Mutations in a minibinder against a Streptomyces HNH nuclease domain-containing protein

Target sequence: MGGVSFAPVPDFPRYTVCSDGTLYGWKYARPLKPKRDAGGYLQVDLADRGRRRSVRMHTIVLEAFVGVRPDGREAAHLDGNPTNNDVSNLAWVTHAENIAHRAAHGTKVRGERFWSARLTSDKVRELRRRHTAGESAQSMADEFGVSRHSAWKAATGRSWKHVQ

Starting 87-residue binder: MDEEAEIALGVIAGSLYKLALEFIKDVKNSEKAKKLMEIAIRFMGEAEKEFLEEYRKKGQAEKQAEKVAAKFAKELEKELREELKKD

In silico complex, binder last:
Amino acid sequence: MGGVSFAPVPDFPRYTVCSDGTLYGWKYARPLKPKRDAGGYLQVDLADRGRRRSVRMHTIVLEAFVGVRPDGREAAHLDGNPTNNDVSNLAWVTHAENIAHRAAHGTKVRGERFWSARLTSDKVRELRRRHTAGESAQSMADEFGVSRHSAWKAATGRSWKHVQ
Amino acid sequence: MDEEAEIALGVIAGSLYKLALEFIKDVKNSEKAKKLMEIAIRFMGEAEKEFLEEYRKKGQAEKQAEKVAAKFAKELEKELREELKKD
Repeated sequence: MGGVSFAPVPDFPRYTVCSDGTLYGWKYARPLKPKRDAGGYLQVDLADRGRRRSVRMHTIVLEAFVGVRPDGREAAHLDGNPTNNDVSNLAWVTHAENIAHRAAHGTKVRGERFWSARLTSDKVRELRRRHTAGESAQSMADEFGVSRHSAWKAATGRSWKHVQ
Repeated sequence: MDEEAEIALGVIAGSLYKLALEFIKDVKNSEKAKKLMEIAIRFMGEAEKEFLEEYRKKGQAEKQAEKVAAKFAKELEKELREELKKD
């Protein structure tokens, strides 16, 4: 059981998000219940006098714990489950990475450790190629929207040992 | 709600939020960490209610916010410590 972290939702400080994808509003000491949208994603409506935002939970979690969406990136669920919004399962990915991930979704490894779920087999192969070519774990982490530690473990073979 | 009151509420909420995070930062059990945060969110709601009542009566948003934040921080710290002892 790893611990969880909390952060205010950017621009909506009366909302608090937990790193496991739970969202709280200031006036209620219970988790908000997101709605599923047509694509199966969990969505919430945020309101703070004068500001309103309809947004998917994965986006809120990424913005609060990883940072604003980089240009040309989209939010992705690394295990393919659109209701699993734990930050360890989320990453900002390029459209190309997302396409490659969906094409390889049948290779998703069940039982992988939770801290490595933000990467895919294709990302890990790319990380290893770039690591061998001398690129830093931090640079790759920034590009792939994962932590430096996760990128370093994947790039060095300390995680994702099934991927070759 | 006017801008002065919104700023004051932010100060109150920020105070209580920071206090809660200090209690939570090393808590490994996720359900315990959530319980602690849920306690703090309840206190934020009660603090807002008391601040708005006092502000409506007396004005002086900054002064009332300081008083409410101090009062509720003391009470919140006590309850968070009690919750941490429940193991």

The binder's first two helices cover target strands bearing Phe6 and Tyr24, and loops bearing Arg14, Asp20 and Trp26. All structures and binding outcomes here are computed, not measured. Each mutant is built on the current lead, initially the starting binder. Mutated residues are always the binder's, and their contact partners the target's.

The first mutant has threonine in place of Ser30, which rests against target Val4, and leucine in place of Phe72, outside the interface. Predicted binding is enhanced, and both mutations are kept. Thr30 retains Val4 and adds a hydrogen bond to the backbone of target Gly2, a plausible benefit, although Leu72 may contribute.

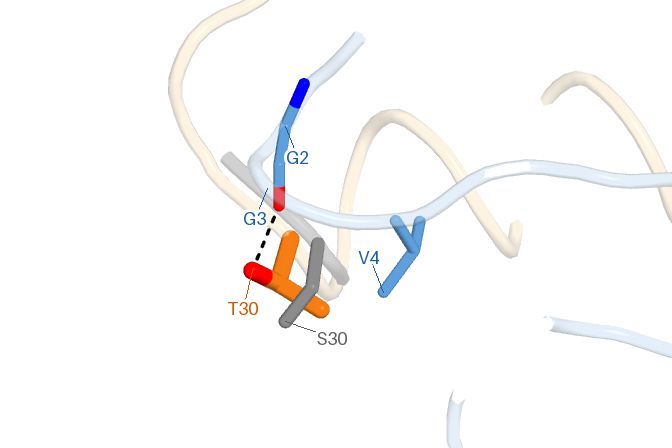
Threonine (orange) in place of Ser30 (gray), with target Gly2, Gly3 and Val4 (blue). Each close-up shows one of several predicted models, with close polar atoms joined by dashes; only those that persist from model to model count as bonds in the text.

Leucines replace Tyr17 and Glu38, and isoleucine replaces Met37. Tyr17 hydrogen-bonds to the target backbone at Phe6 and Ala7, Met37 touches Phe6, and Glu38 touches Tyr24. Modelled binding is far weaker than in the current lead. Leu17 reaches only Pro8, and binder Lys34 loses target Thr22, suggesting a cost from lost hydrogen bonds.

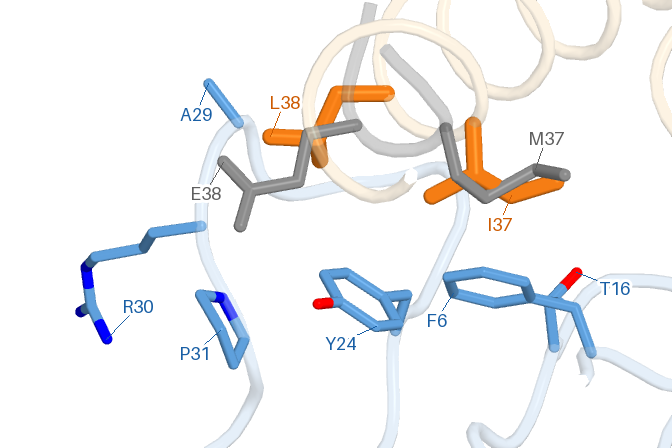
Leucine replacing Glu38 and isoleucine replacing Met37, near target Phe6 and Tyr24.

Arginine in place of Tyr17 and phenylalanine in place of Met37 change two neighbors of target Phe6. The pair is predicted to be detrimental. Phe37 adds contacts with Thr16 and Tyr24, but Arg17 turns toward Pro13 and Thr16 and binder Lys34 leaves Phe6, which may outweigh that gain.

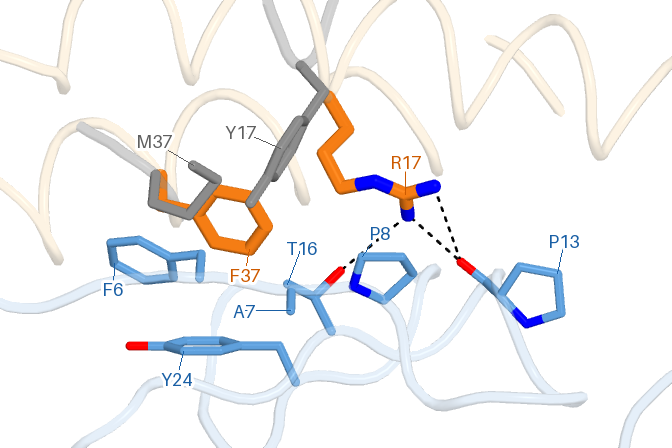
Arginine replacing Tyr17 and phenylalanine replacing Met37, near target Phe6, Pro13 and Thr16.

Phenylalanine in place of Tyr17 removes the hydroxyl facing the target backbone, while away from the interface tyrosine replaces Phe43 and isoleucine replaces Leu52. This mutant is expected to gain affinity and becomes the current lead. Phe17 lies against target Phe6, Ala7 and Pro8, so ring packing apparently suffices without the hydrogen bonds, though its effect is not isolated.

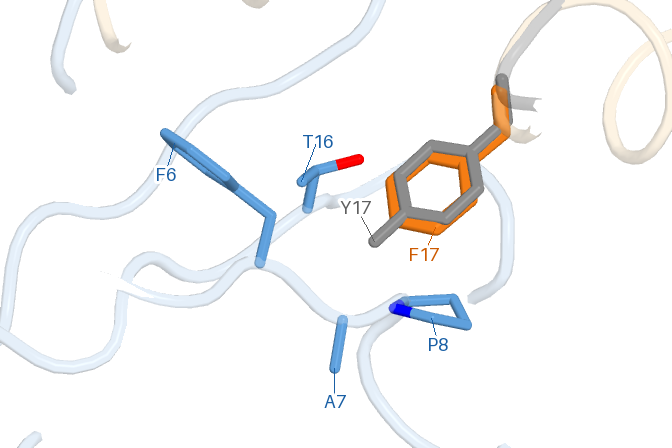
Phenylalanine replacing Tyr17, near target Phe6, Ala7 and Pro8.

Isoleucine replaces Leu9, arginine Lys28, glutamate Lys34 and leucine Met37. Leu9 touches target Trp26, Lys28 grazes Gly2, and Lys34 and Met37 meet Phe6, with Lys34 also bonding to Asp20 and Thr22. Predicted binding deteriorates sharply, and no reliable pose emerges. Repulsion between Glu34 and target Asp20 is a possible cause.

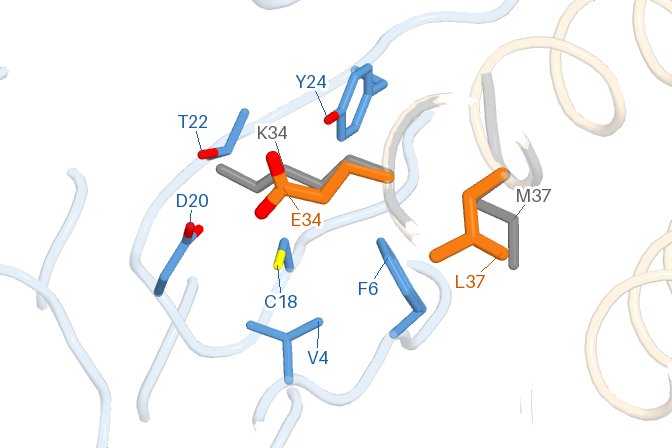
Glutamate replacing Lys34 and leucine replacing Met37, overlaid on the earlier pose near target Phe6 and Asp20.

Asparagine replaces Phe17, which covers target Phe6, Ala7 and Pro8, and tyrosine replaces Val27, whose backbone bonds to Gly2. Incorporating both greatly reduces computed affinity. Each new residue only brushes the target, and a small amide probably suits the nonpolar patch poorly.

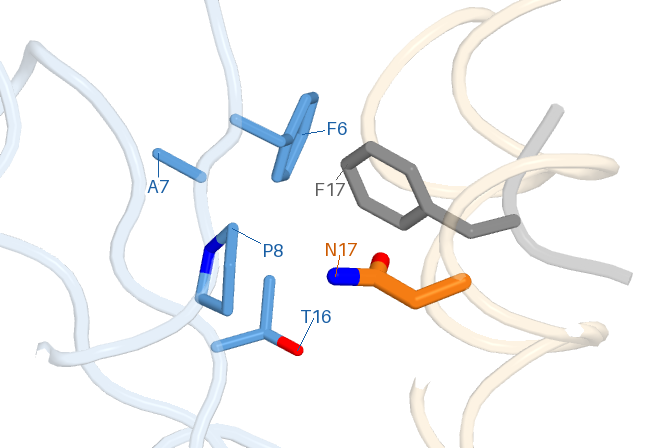
Asparagine replacing Phe17, near target Phe6, Ala7 and Pro8.

Tyrosine replaces Leu9, valine Ile24, proline Val27 and lysine Arg42. Leu9 touches target Trp26, Ile24 meets Met1 and Phe6, Val27 bonds to Gly2, and Arg42 skims Ala29. Following these mutations, predicted binding is reduced. Tyr9 adds contact with Arg14, but binder positions 27 and 30 lose their bonds to Gly2, perhaps because proline lacks an amide hydrogen and constrains the loop.

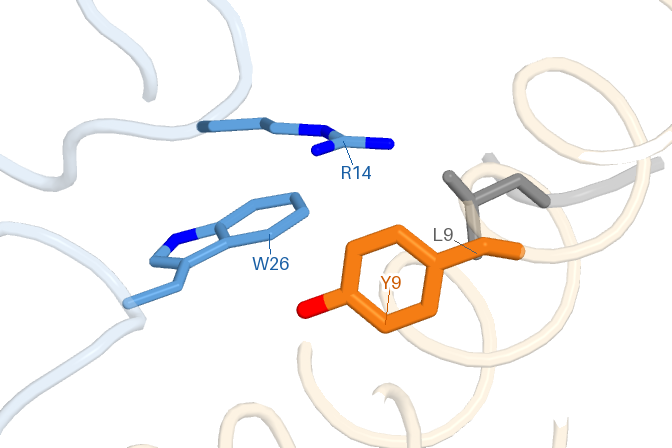
Tyrosine replacing Leu9, near target Arg14 and Trp26.

Alanine replaces binder Met1, aspartate Asn29, lysine Glu46 and methionine Gln60. Only the first two approach the target, Met1 grazing Arg14 and Arg49, and Asn29 grazing Gly2. Modelled binding is stronger, and all four mutations are carried forward. No new contact appears to explain the gain.

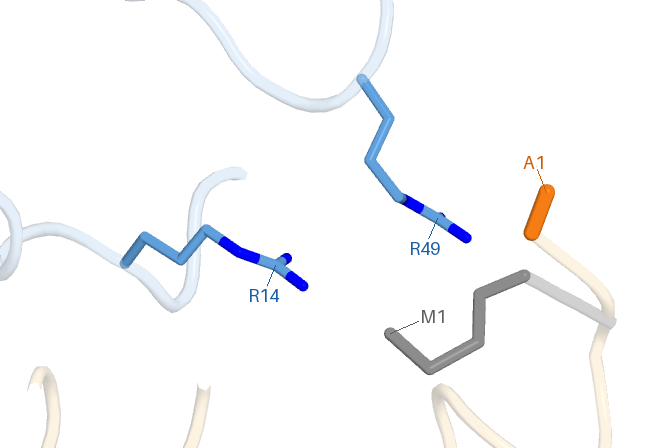
Alanine replacing binder Met1, near target Arg14 and Arg49.

Leucine replaces Glu6, glutamate Leu21, tyrosine Met37 and alanine Glu38. Glu6 forms salt bridges with target Arg14 and Arg49, and the others touch Met1, Phe6 and Tyr24, respectively. The set is predicted to be highly detrimental. Both salt bridges vanish, Glu21 leaves target Met1, and Ala38 loses Tyr24, any of which could matter.

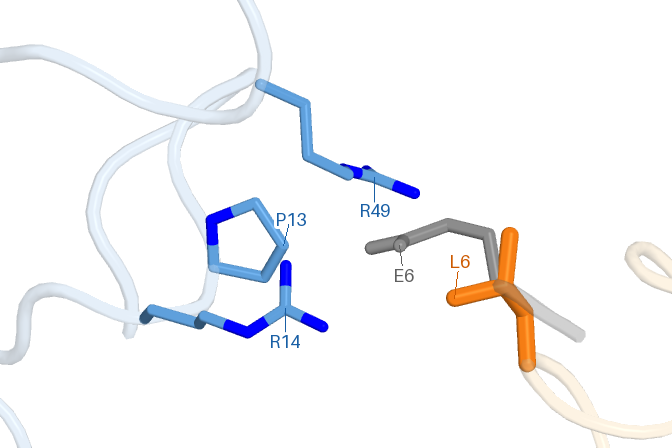
Leucine replacing Glu6, near target Arg14 and Arg49.

Isoleucines stand in place of Glu38, which hydrogen-bonds to target Tyr24, and Glu48, which pairs with Arg14 and touches Trp26. The mutant is expected to lose much affinity. Both isoleucines preserve the packing but not the polar bonds, suggesting that these sites need more than nonpolar bulk.

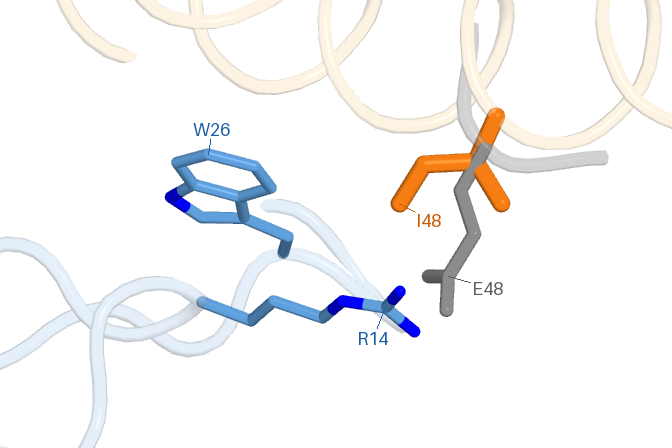
Isoleucine replacing Glu48, near target Arg14 and Trp26.

Alanine replaces Phe17, which lies on target Phe6 and Pro8, and serine replaces Lys28, which skims Gly2. Computed binding deteriorates versus the current lead. Ser28 still skims Gly2, whereas Ala17 makes no lasting contact, so the missing ring is the likelier cause.

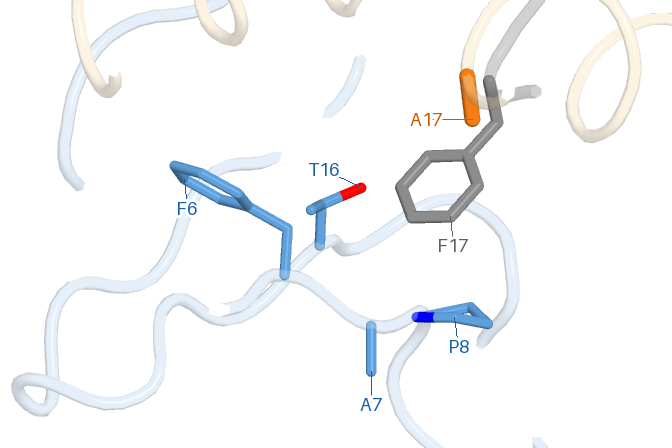
Alanine replacing Phe17, near target Phe6 and Pro8.

Glycine replaces Ala13, leucine Ile24 and arginine Glu38. Ala13 touches target Trp26, Ile24 meets Met1 and Phe6, and Glu38 bonds to Tyr24. Incorporating these reduces predicted affinity. Leu24 keeps its partners, but packing around Trp26 thins and hydrogen bonds to Tyr24 and Thr22 disappear, probably accounting for the decline.

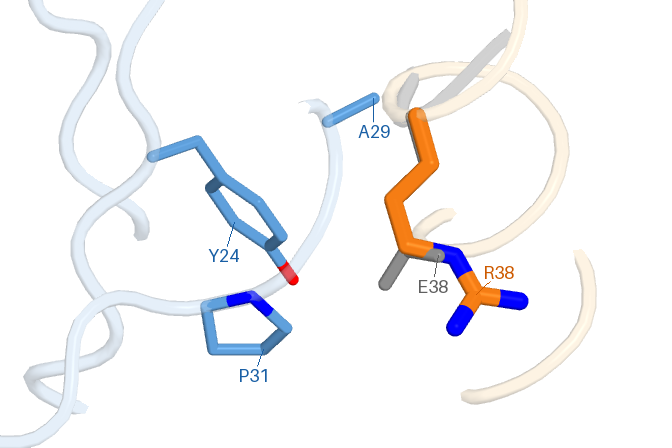
Arginine replacing Glu38, near target Tyr24, Ala29 and Pro31.

Asparagine replaces Asp29, which grazes target Gly2, and glutamine replaces Lys34, which touches Phe6 and Cys18 and bonds to Asp20 and Thr22. Following these mutations, modelled binding is greatly reduced. Gln34 makes only a hydrogen bond to Asp20, and backbone bonds to target Met1 and Gly2 are lost. Lysine's charge and long aliphatic stem both seem valuable.

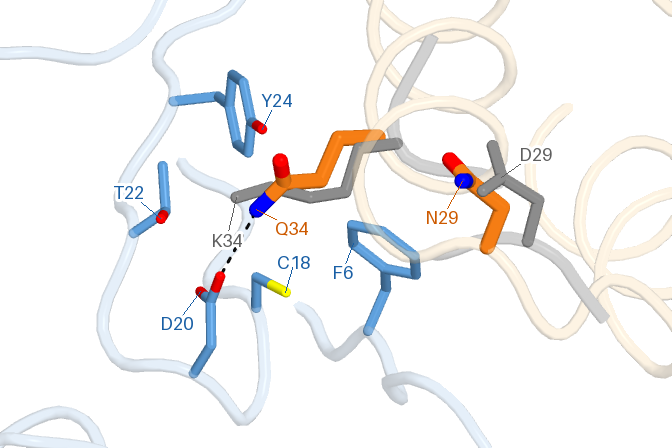
Glutamine replacing Lys34 and asparagine replacing Asp29, with target Phe6, Asp20 and Thr22.

The next mutant has isoleucine in place of Leu9, against target Trp26, and glutamate in place of Lys28, near Gly2. Predicted binding is about as strong as in the current lead, which is retained. Ile9 still touches Trp26 and Glu28 stays peripheral, which may explain the tolerance despite some lost contacts with target Met1 and Gly2.

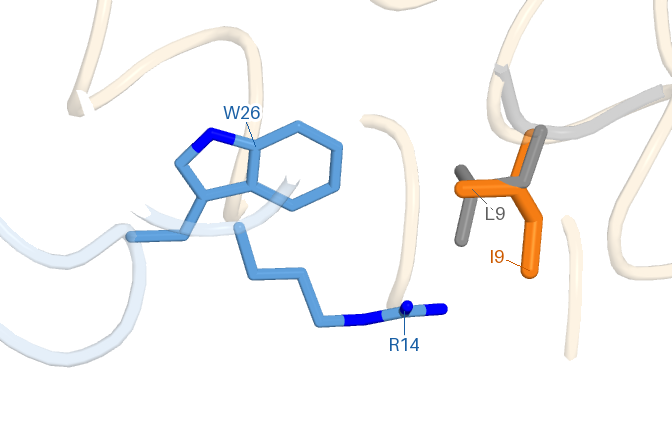
Isoleucine replacing Leu9, near target Arg14 and Trp26.

Lysine replaces Glu6, the partner of target Arg14 and Arg49, and serine replaces Met37, which rests on Phe6. The pair is predicted to be severely detrimental, and the binder cannot be placed with confidence. Lysine presumably repels the arginines, while serine may be too short to cover Phe6.

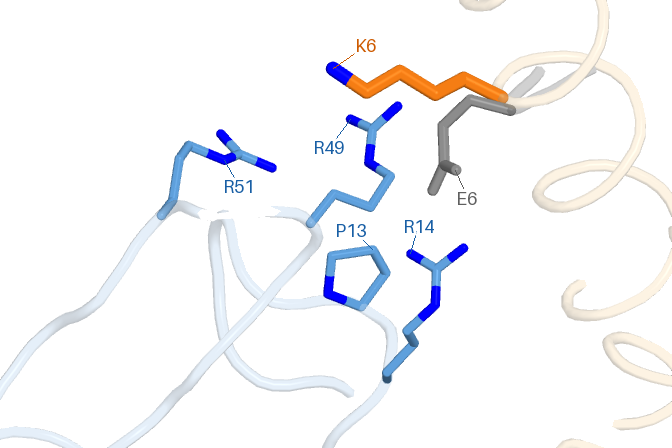
Lysine replacing Glu6, overlaid on the earlier pose near target Arg14 and Arg49.

Methionine replaces Ile24, alanine Asp29, isoleucine Ala33 and arginine Met37. Ile24 and Met37 both touch target Phe6, while the other two lightly brush the target's N-terminal segment. This mutant is expected to lose considerable affinity. Arg37 forms a salt bridge with Asp20, but the pose shifts and contacts with target Met1 are lost, possibly through crowding by the larger side chains.

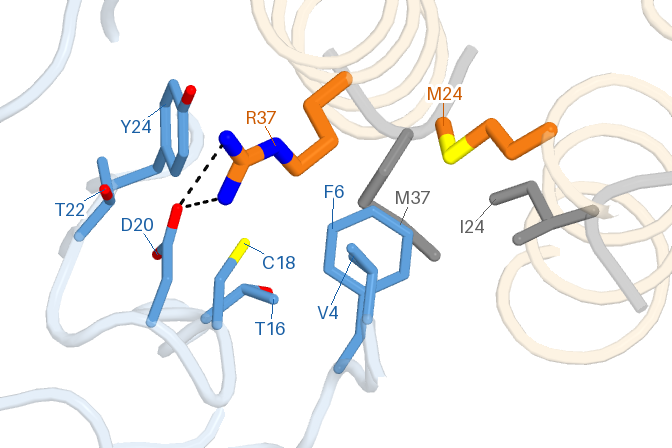
Arginine replacing Met37 and methionine replacing Ile24, near target Phe6, Cys18 and Asp20.

Valine replaces Ala33, leucine Lys34 and aspartate Glu38. Ala33 sits loosely by target Val4 and Phe6, Lys34 bonds to Asp20 and Thr22, and Glu38 bonds to Tyr24. Computed binding deteriorates steeply, leaving no dependable pose. Leucine cannot pair with Asp20, and aspartate may fall short of Tyr24.

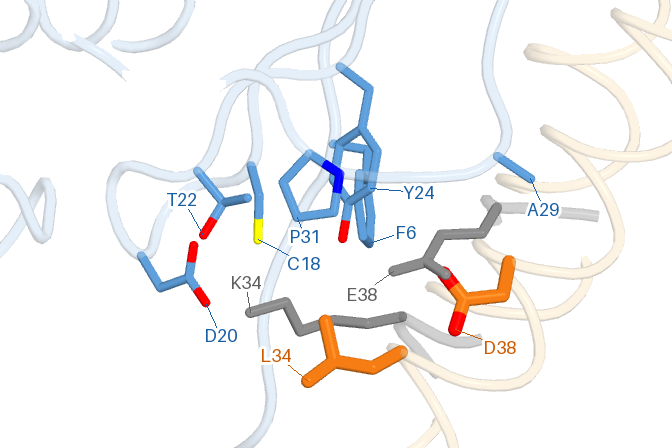
Leucine replacing Lys34 and aspartate replacing Glu38, with target Asp20, Thr22 and Tyr24.

Tyrosine replaces Phe17, leucine Lys34 and arginine Glu38, whose target partners include Phe6, Asp20 and Tyr24, respectively. Incorporating these greatly reduces predicted affinity. Tyr17 regains hydrogen bonds to the target backbone, but these apparently cannot offset the polar bonds lost by Leu34 and Arg38, which merely lean on Phe6 and Tyr24.

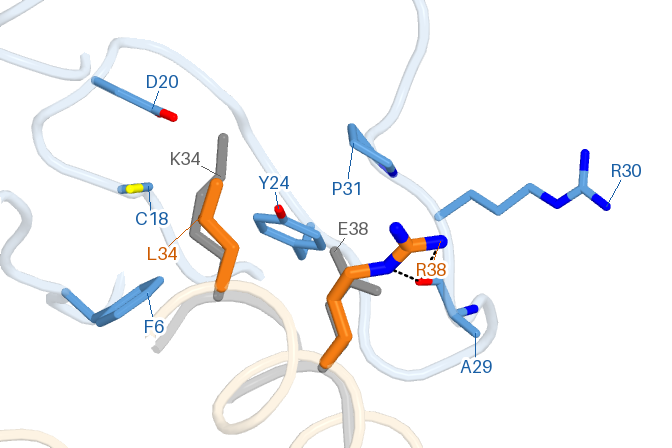
Leucine replacing Lys34 and arginine replacing Glu38, near target Phe6, Asp20 and Tyr24.

The best design, predicted to bind far better than the start, carries Ala1, Phe17, Asp29, Thr30, Tyr43, Lys46, Ile52, Met60 and Leu72: ADEEAEIALGVIAGSLFKLALEFIKDVKDTEKAKKLMEIAIRYMGKAEKEFIEEYRKKGMAEKQAEKVAAKLAKELEKELREELKKD

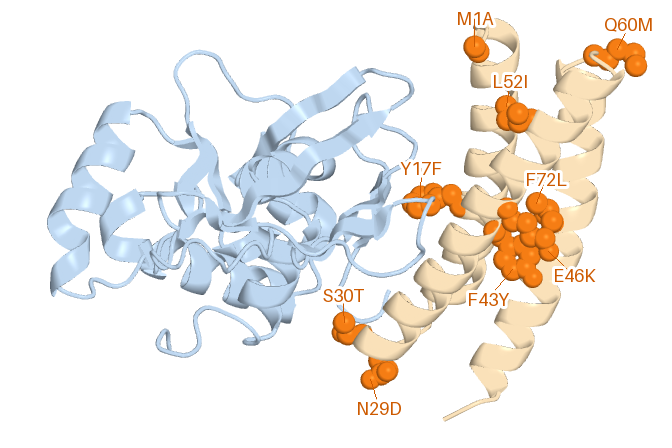
The final complex, with the target pale blue, the binder pale orange and mutated side chains as orange spheres.

The predictions favor nonpolar cover for two target rings. Binder Phe17, Ile24 and Met37 surround target Phe6, while binder Leu9, Ala13, Ile41 and Met44 meet target Trp26, with isoleucine tolerated at position 9. They also favor matched polar partners: binder Lys34 for target Asp20 and Thr22, Glu38 for Tyr24, Glu6 for Arg14 and Arg49, and Glu48 for Arg14. Binder Thr30 and the nearby backbone hold the target's N-terminus.

The predictions disfavor removing or reversing those charges, losing the ring at position 17, replacing Met37, and placing proline at position 27. Because every mutant combines mutations, each of these preferences remains an inference.